# Sequence changes in a minibinder against an Actinomycetes nucleotidyltransferase

The target is a nucleotidyltransferase from Actinomycetes.

Target sequence: MTFSPFSGADRLLTDSAGLFATLTGLGLPRGSYVICGSAALYVRGLRERIGDLDVLATGPAWRIAATLGAPRPAPSGYGLAIHHPAVPIEFVDRWTPGWCTDHLIESADVIDGLPFMRLACVLAWKEAARRPKDVPDIAAVHRLRRMWTGR

Starting binder sequence: SIYAARAYLKKLVDSGDKALIKKVLTENSFARELFGVLIEPVLEEEPKGSPIYKKHKKNYDMVKEILA

Backbone model:
Amino acid sequence: MTFSPFSGADRLLTDSAGLFATLTGLGLPRGSYVICGSAALYVRGLRERIGDLDVLATGPAWRIAATLGAPRPAPSGYGLAIHHPAVPIEFVDRWTPGWCTDHLIESADVIDGLPFMRLACVLAWKEAARRPKDVPDIAAVHRLRRMWTGR
Amino acid sequence: SIYAARAYLKKLVDSGDKALIKKVLTENSFARELFGVLIEPVLEEEPKGSPIYKKHKKNYDMVKEILA
Repeated sequence: MTFSPFSGADRLLTDSAGLFATLTGLGLPRGSYVICGSAALYVRGLRERIGDLDVLATGPAWRIAATLGAPRPAPSGYGLAIHHPAVPIEFVDRWTPGWCTDHLIESADVIDGLPFMRLACVLAWKEAARRPKDVPDIAAVHRLRRMWTGR
Repeated sequence: SIYAARAYLKKLVDSGDKALIKKVLTENSFARELFGVLIEPVLEEEPKGSPIYKKHKKNYDMVKEILA
């Protein structure tokens, strides 16, 4: 039996903006996408709220995303982005320079039926970026480590 | 919650129940990833002679062997 402490089901069902329900409804083929960014912390309980989804997509998943909107150069200047017309879901075909798209998708951590970026990768990306919005996420992980060691 | 997951995971690993540890960590990639993220920096940052290092190194090696 699956242990409930490691389930994201409550968070996936109670998402206030309907983000995960909308994503699931697209029927994206497994193995062609991975959910990245803050959502990968949210599903694991490291964040209480999210306002958007970032989805790294290739092949069949990218082709489905392209039916939703025209690809445009990503704001980062790296790769292409497609925005869902109704909800704040952004599909990208590249995540960050130096990181292999296929590897990120292949190494996905499947939580309650959805593929999420590996926790170690999300944290490494946020540690490198050090954006103001990343600071609380990094602090939450450090807090968990202190509780683990008893410090 | 993440706090419940951490508490369960720590108690599980500290128990030394290898069969249960193997079952949980094989069936739950979330649990396996959380263990790694919490313990690996401890092993990198703690003085190798410290009680904290020794306990966590023992648990880490046990888990690696179980999952090998």

Every structure and every effect on binding described here is computed rather than measured.

1. E33D with V42P is predicted to weaken binding relative to the starting design, which serves as the reference until a mutant betters it. In the binder's third helix, E33 forms a salt bridge with target R118 and V42 rests against target T149. The mutant cannot be placed reliably on the target. Aspartate keeps the charge but has less reach, and proline may distort the helix.

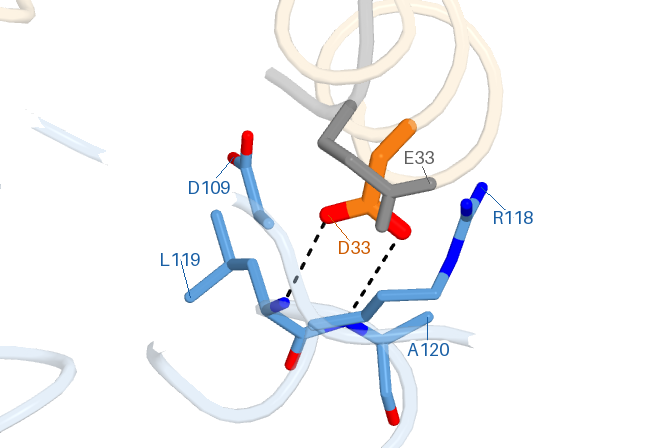
E33D near target D109, R118, L119 and A120, with the old side chain gray, the new one orange and target residues blue. Dashes in these pictures mark polar contacts in a single prediction; the text counts only contacts that most of the models share.

2. The R32E, E33D and V42P mutant is predicted to bind far worse than the reference. Binder R32, also in the third helix, has no stable target contact, yet reversing its charge deepens the loss seen with the other two changes. No dependable complex emerges, so contacts cannot explain the difference.

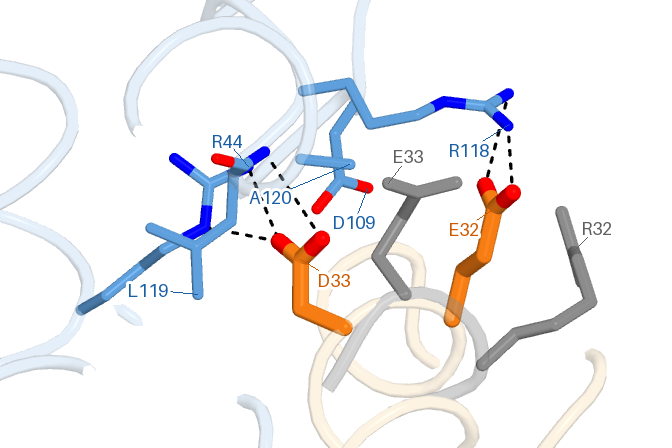
E33D and R32E, with target R44, D109 and R118.

3. With S29A and V37G, the binder is expected to hold the target much less firmly, and its position is unresolved. Alanine lacks the hydroxyl of binder S29, which hydrogen-bonds to target D109. Glycine removes the side chain that V37 sets against target L119, A120 and L123, and may also loosen the third helix.

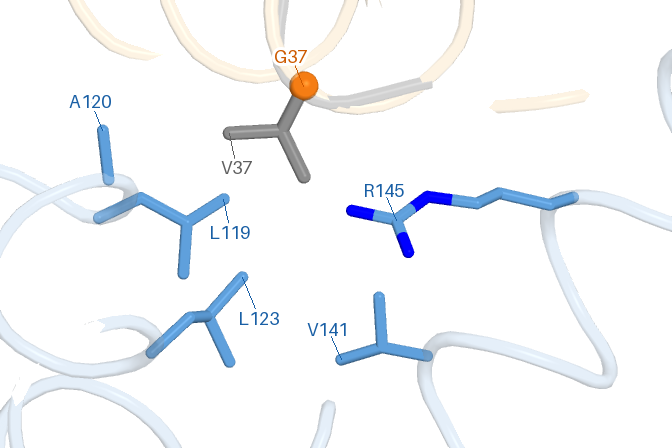
V37G overlaid on the reference complex, beside target L119, A120 and L123.

4. L9V, A31S and L38R together are predicted to weaken binding greatly, leaving no credible arrangement. In the reference, binder L9 of the first helix meets target F6 and W148, binder A31 meets F6, and binder L38 lies against target L144, R145 and W148. Smaller, polar or charged replacements probably suit this largely nonpolar surface poorly, though their effects cannot be separated.

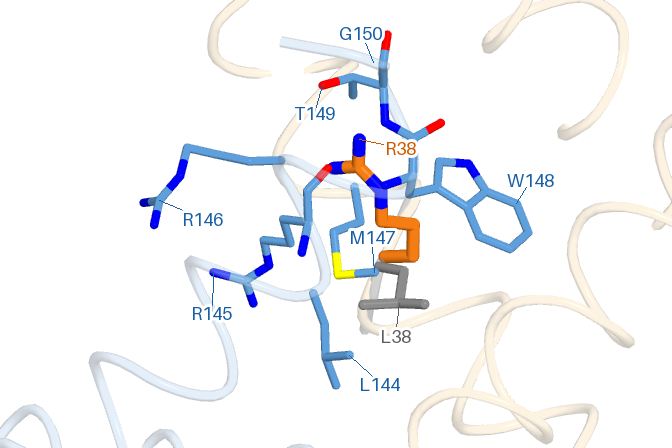
L38R overlaid on the reference complex, beside target L144, R145 and W148.

5. As for the I2H, L9M and S29V mutant, its computed binding is far worse and its placement uncertain. Histidine brings polarity where binder I2 nestles against target G45, L46 and L144. Methionine is more flexible than the leucine it replaces, and the valine side chain cannot hydrogen-bond to target D109. Any of these could contribute.

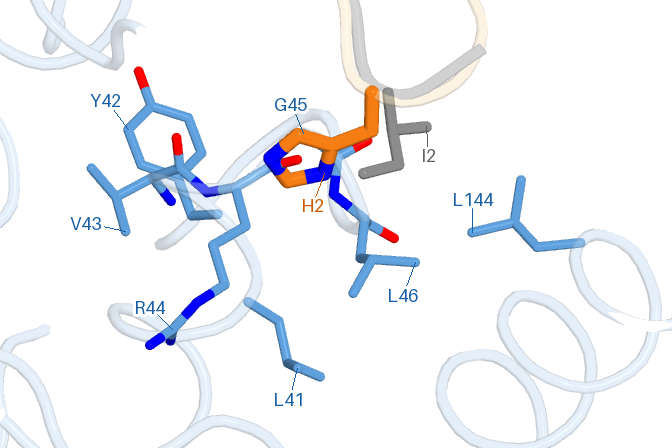
I2H overlaid on the reference complex, near target G45, L46 and L144.

6. With N28F, F30G and E33Q, the binder is predicted to hold the target far less firmly. Binder N28, in a loop, and F30 both touch target F6, and F30 also meets target R44. The new contacts are unknown, but losing the ring at position 30 and the charge that pairs with target R118 is plausibly costly.

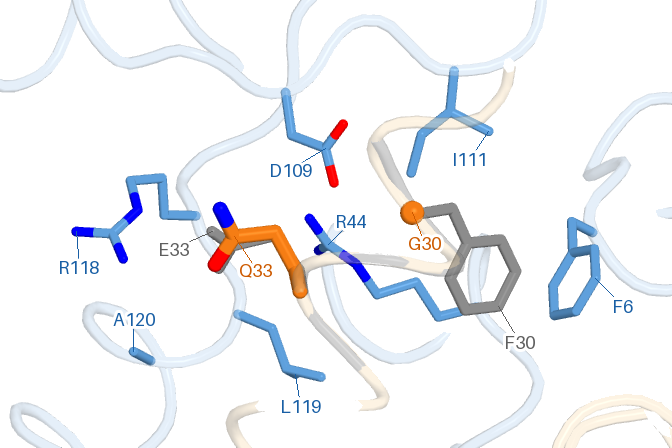
E33Q and F30G overlaid on the reference complex, with target F6, R44 and R118.

7. E33R, F35L and E46K sharply weaken modelled binding, and no reliable complex results. Binder E33 and the loop residue E46 pair with target R118 and R151 respectively, so the charge reversals probably turn attraction into repulsion. Leucine also removes the aromatic ring that binder F35 presents to target W148.

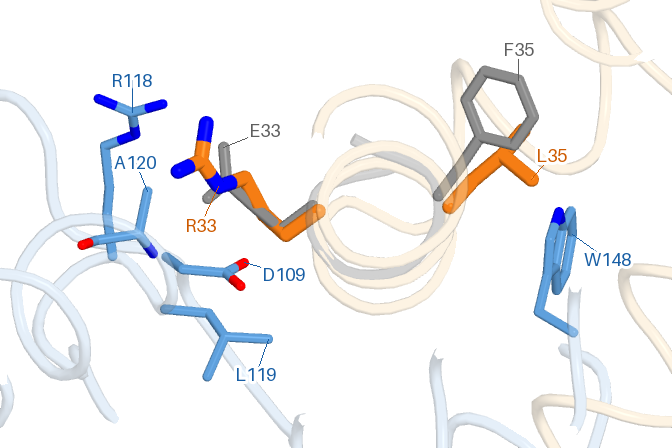
E33R and F35L overlaid on the reference complex, with target R118 and W148.

8. The R6Y, E27D and N28H mutant is expected to bind worse. Binder Y6 keeps the arginine's contacts with target L144, M147 and W148, adding hydrogen bonds to the backbone of the latter two. Binder H28 still meets target F6 and binder I39 now reaches W148, while D27, in the second helix, loses a glancing contact with target M1. Binder E33 comes close to the like-charged target D109, which may offset the gains, but the contacts do not clearly explain the loss.

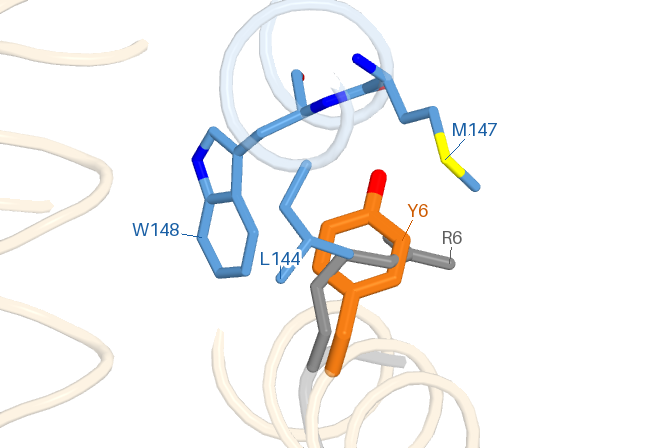
R6Y beside target L144, M147 and W148.

9. With Y3F, K10H and V42K, the binder's predicted hold is much weaker and its position indeterminate. Binder Y3 lies against target L144 and M147, binder K10 against target W148, and binder V42 against target T149. A lysine at position 42 may be unwelcome near the target's arginine-rich end, although the two first-helix changes could matter as much.

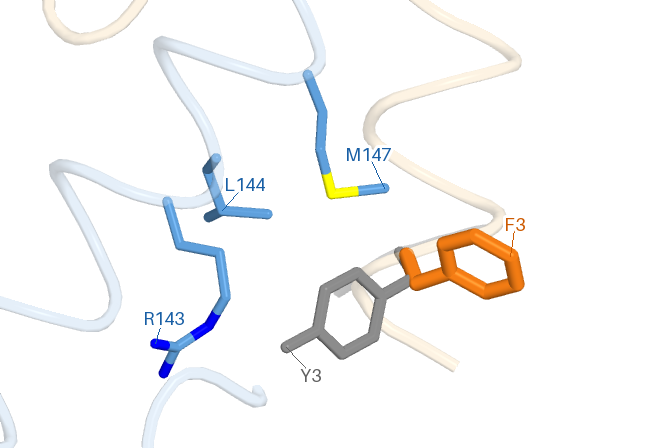
Y3F overlaid on the reference complex, near target R143, L144 and M147.

10. K10Y, L20F and E27K are predicted to weaken binding severely, and the mutant's contacts cannot be assigned. Tyrosine may crowd target W148, where binder K10 rests. Binder L20 has no lasting target contact and E27 only grazes target M1, so these second-helix changes might act through the fold or overall charge.

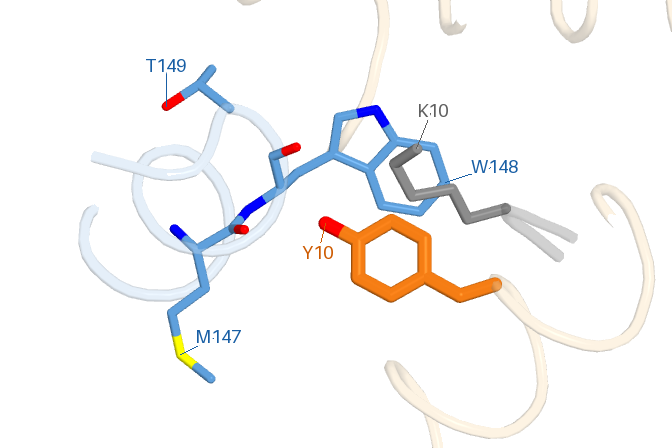
K10Y beside target M147, W148 and T149.

11. For the R6K, S29T and E46Q mutant, the prediction is worse binding, with no well-defined complex. The first two changes are conservative but alter the shapes facing target W148 and D109 respectively. Glutamine cannot keep the salt bridge between binder E46 and target R151, which is one possible cause.

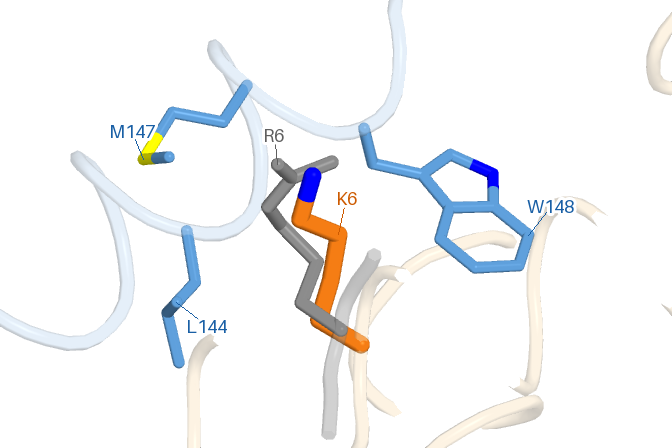
R6K beside target L144, M147 and W148.

12. With Y3T, R32E and E33D, the binder is predicted to hold the target far more firmly, and this mutant becomes the reference. Binder E32 gains a salt bridge with target R118. Binder D33 pairs with target R44 as well as R118 and hydrogen-bonds to the backbone of target L119 and A120, despite lying near the acidic target D109. Binder T3 only brushes target L144 and M147, where tyrosine lay, but binder I2 gains a backbone hydrogen bond with R44 and binder F30 reaches D109. The smaller side chains may let the binder settle closer. The same acidic pair fared badly in mutant 2, so its benefit seems to depend on including Y3T, omitting V42P, or both.

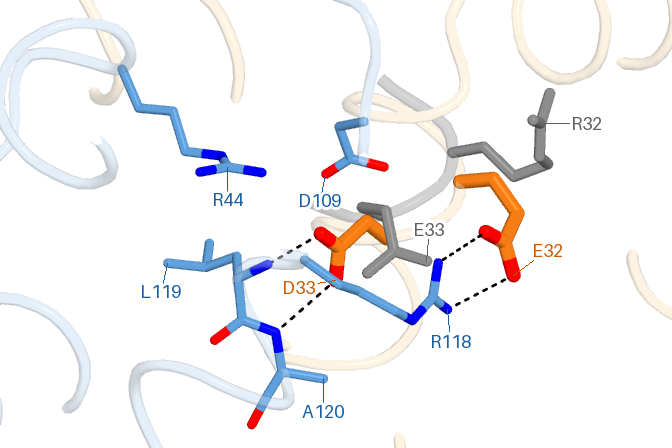
E33D and R32E, with target R44, D109, R118, L119 and A120.

13. S29H with P41D is predicted to weaken binding greatly against the new reference, leaving the binder's placement in doubt. Histidine may be too bulky where binder S29 hydrogen-bonds to target D109. Binder P41, in the third helix, rests against target R145, and whatever attraction aspartate might offer there does not rescue the pair.

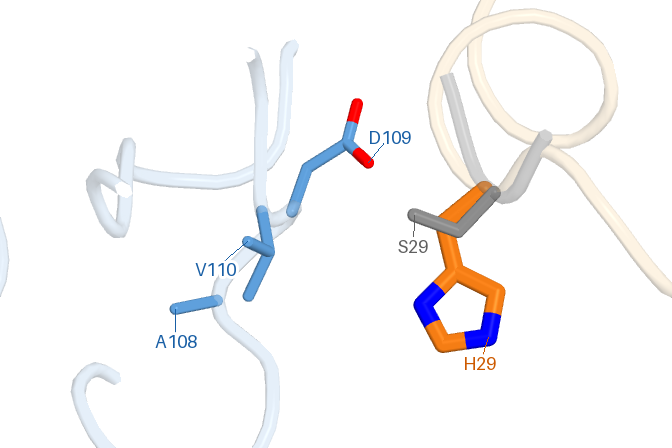
S29H beside target A108, D109 and V110.

14. The L9F and V37S mutant is computed to bind far worse and yields no trustworthy arrangement. Phenylalanine may overfill the space that binder L9 occupies beside target W148, while serine puts a small polar group against target L119, A120 and L123. As in mutant 3, position 37 appears to need nonpolar bulk, although neither mutant isolates it.

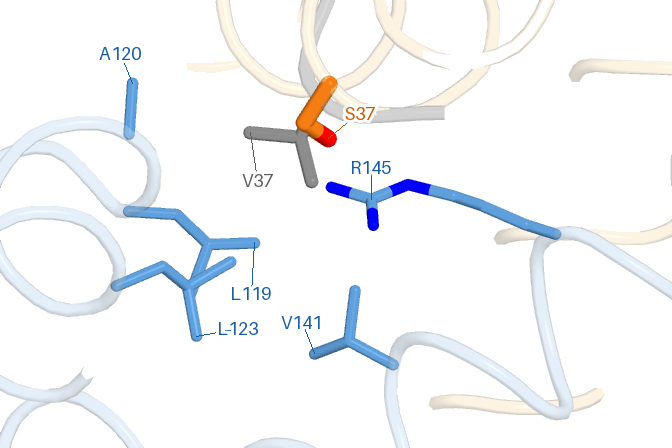
V37S overlaid on the reference complex, beside target L119, A120 and L123.

15. With A4R, F30Y and I39M, the binder is expected to hold the target more firmly, and all three changes enter the reference. Binder A4 only skims target P5, whereas R4 reaches from the first helix to target F3. Binder Y30 keeps the ring's contacts with target F6, R44, D109 and I111 and adds a backbone hydrogen bond to D109. Binder M39 meets target W148, where isoleucine had no steady contact. Broader packing may outweigh the lost hydrogen bond between binder H56 and W148.

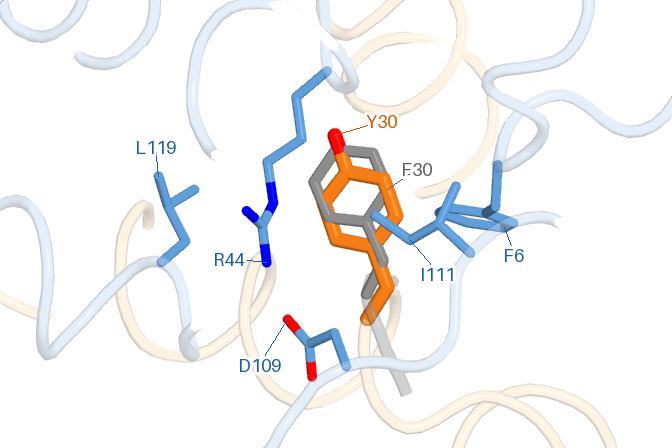
F30Y among target F6, R44, D109 and I111.

16. K10L, N28P and Y30F greatly weaken predicted binding, and the complex is no longer well defined. Binder K10 lies against target W148 and hydrogen-bonds to its backbone, a bond that a leucine side chain cannot make. Proline may reshape the loop where binder N28 meets target F6. Y30F restores a residue that earlier references accommodate, making it the less likely cause.

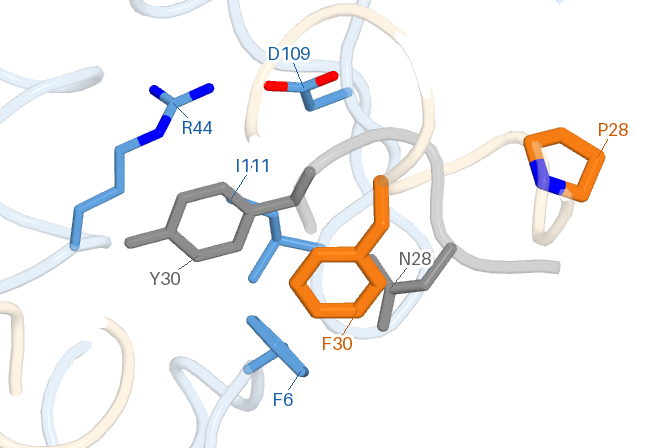
Y30F and N28P overlaid on the reference complex, with target F6, R44, D109 and I111.

17. As for the R6E and P41G mutant, it is predicted to bind better and becomes the reference. Binder E6 retains the contacts with target L144, M147 and W148 and hydrogen-bonds to the W148 backbone, while G41 only grazes target R145, on which proline rested. Binder T3 now lies against M147, and binder K10 and H56 hydrogen-bond to the M147 backbone and to W148 respectively. Binder V37 loses target L123, and binder V42 loses target T149. Since tyrosine also bonds to the W148 backbone in mutant 8, any advantage of glutamate may lie in its charge near this arginine-rich stretch, but P41G could equally contribute.

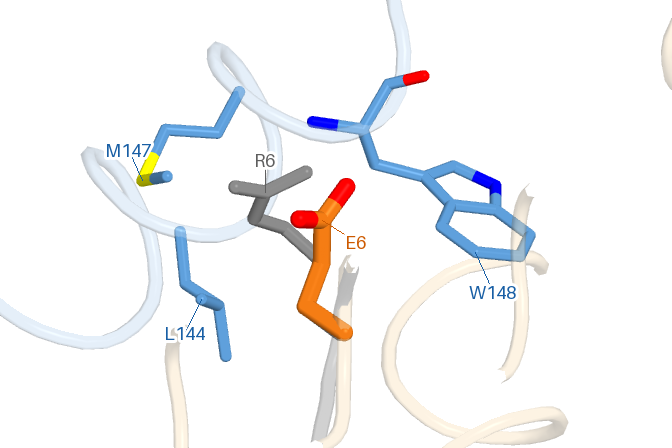
R6E beside target L144, M147 and W148.

The best design overall is mutant 17, which carries Y3T, A4R, R6E, F30Y, R32E, E33D, I39M and P41G and is predicted to bind far better than the starting design.

Final binder sequence: SITRAEAYLKKLVDSGDKALIKKVLTENSYAEDLFGVLMEGVLEEEPKGSPIYKKHKKNYDMVKEILA

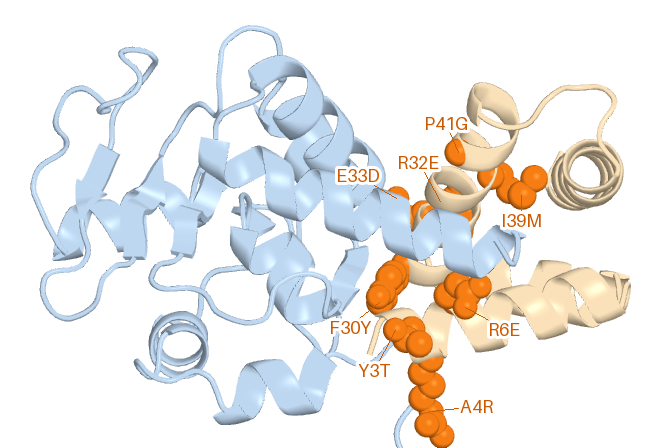
The whole final complex, with the target pale blue, the binder pale orange and side chains that differ from the start as orange spheres.

The predictions favor a binder whose first and third helices cover the target's nonpolar patches. Binder L9, F35, L38 and M39 gather around target W148, while binder A5, Y8, L9, A31 and an aromatic residue at position 30 cover target F6. Aliphatic side chains appear to suit binder position 2, against target L46 and L144, and position 37, against target L119 and A120. The best design also has a small residue at position 3 and a long one at position 4.

Around these patches, the predictions favor acidic side chains facing the target's arginines. Binder E32 and D33 pair with target R118, D33 also with target R44, binder E40 and E45 with target R145, and binder E46 with target R151. Hydrogen bonds from binder S29 to target D109, and from binder E6, K10 and H56 to the target's M147–W148 segment, complete the interface.

The predictions disfavor mutants that put positive charge at binder positions 33, 38, 42 or 46, strip nonpolar bulk from 30 or 37, replace L9, K10 or S29, or introduce proline at 28 or 42. Because every mutant combines several changes, these preferences for individual positions remain inferences.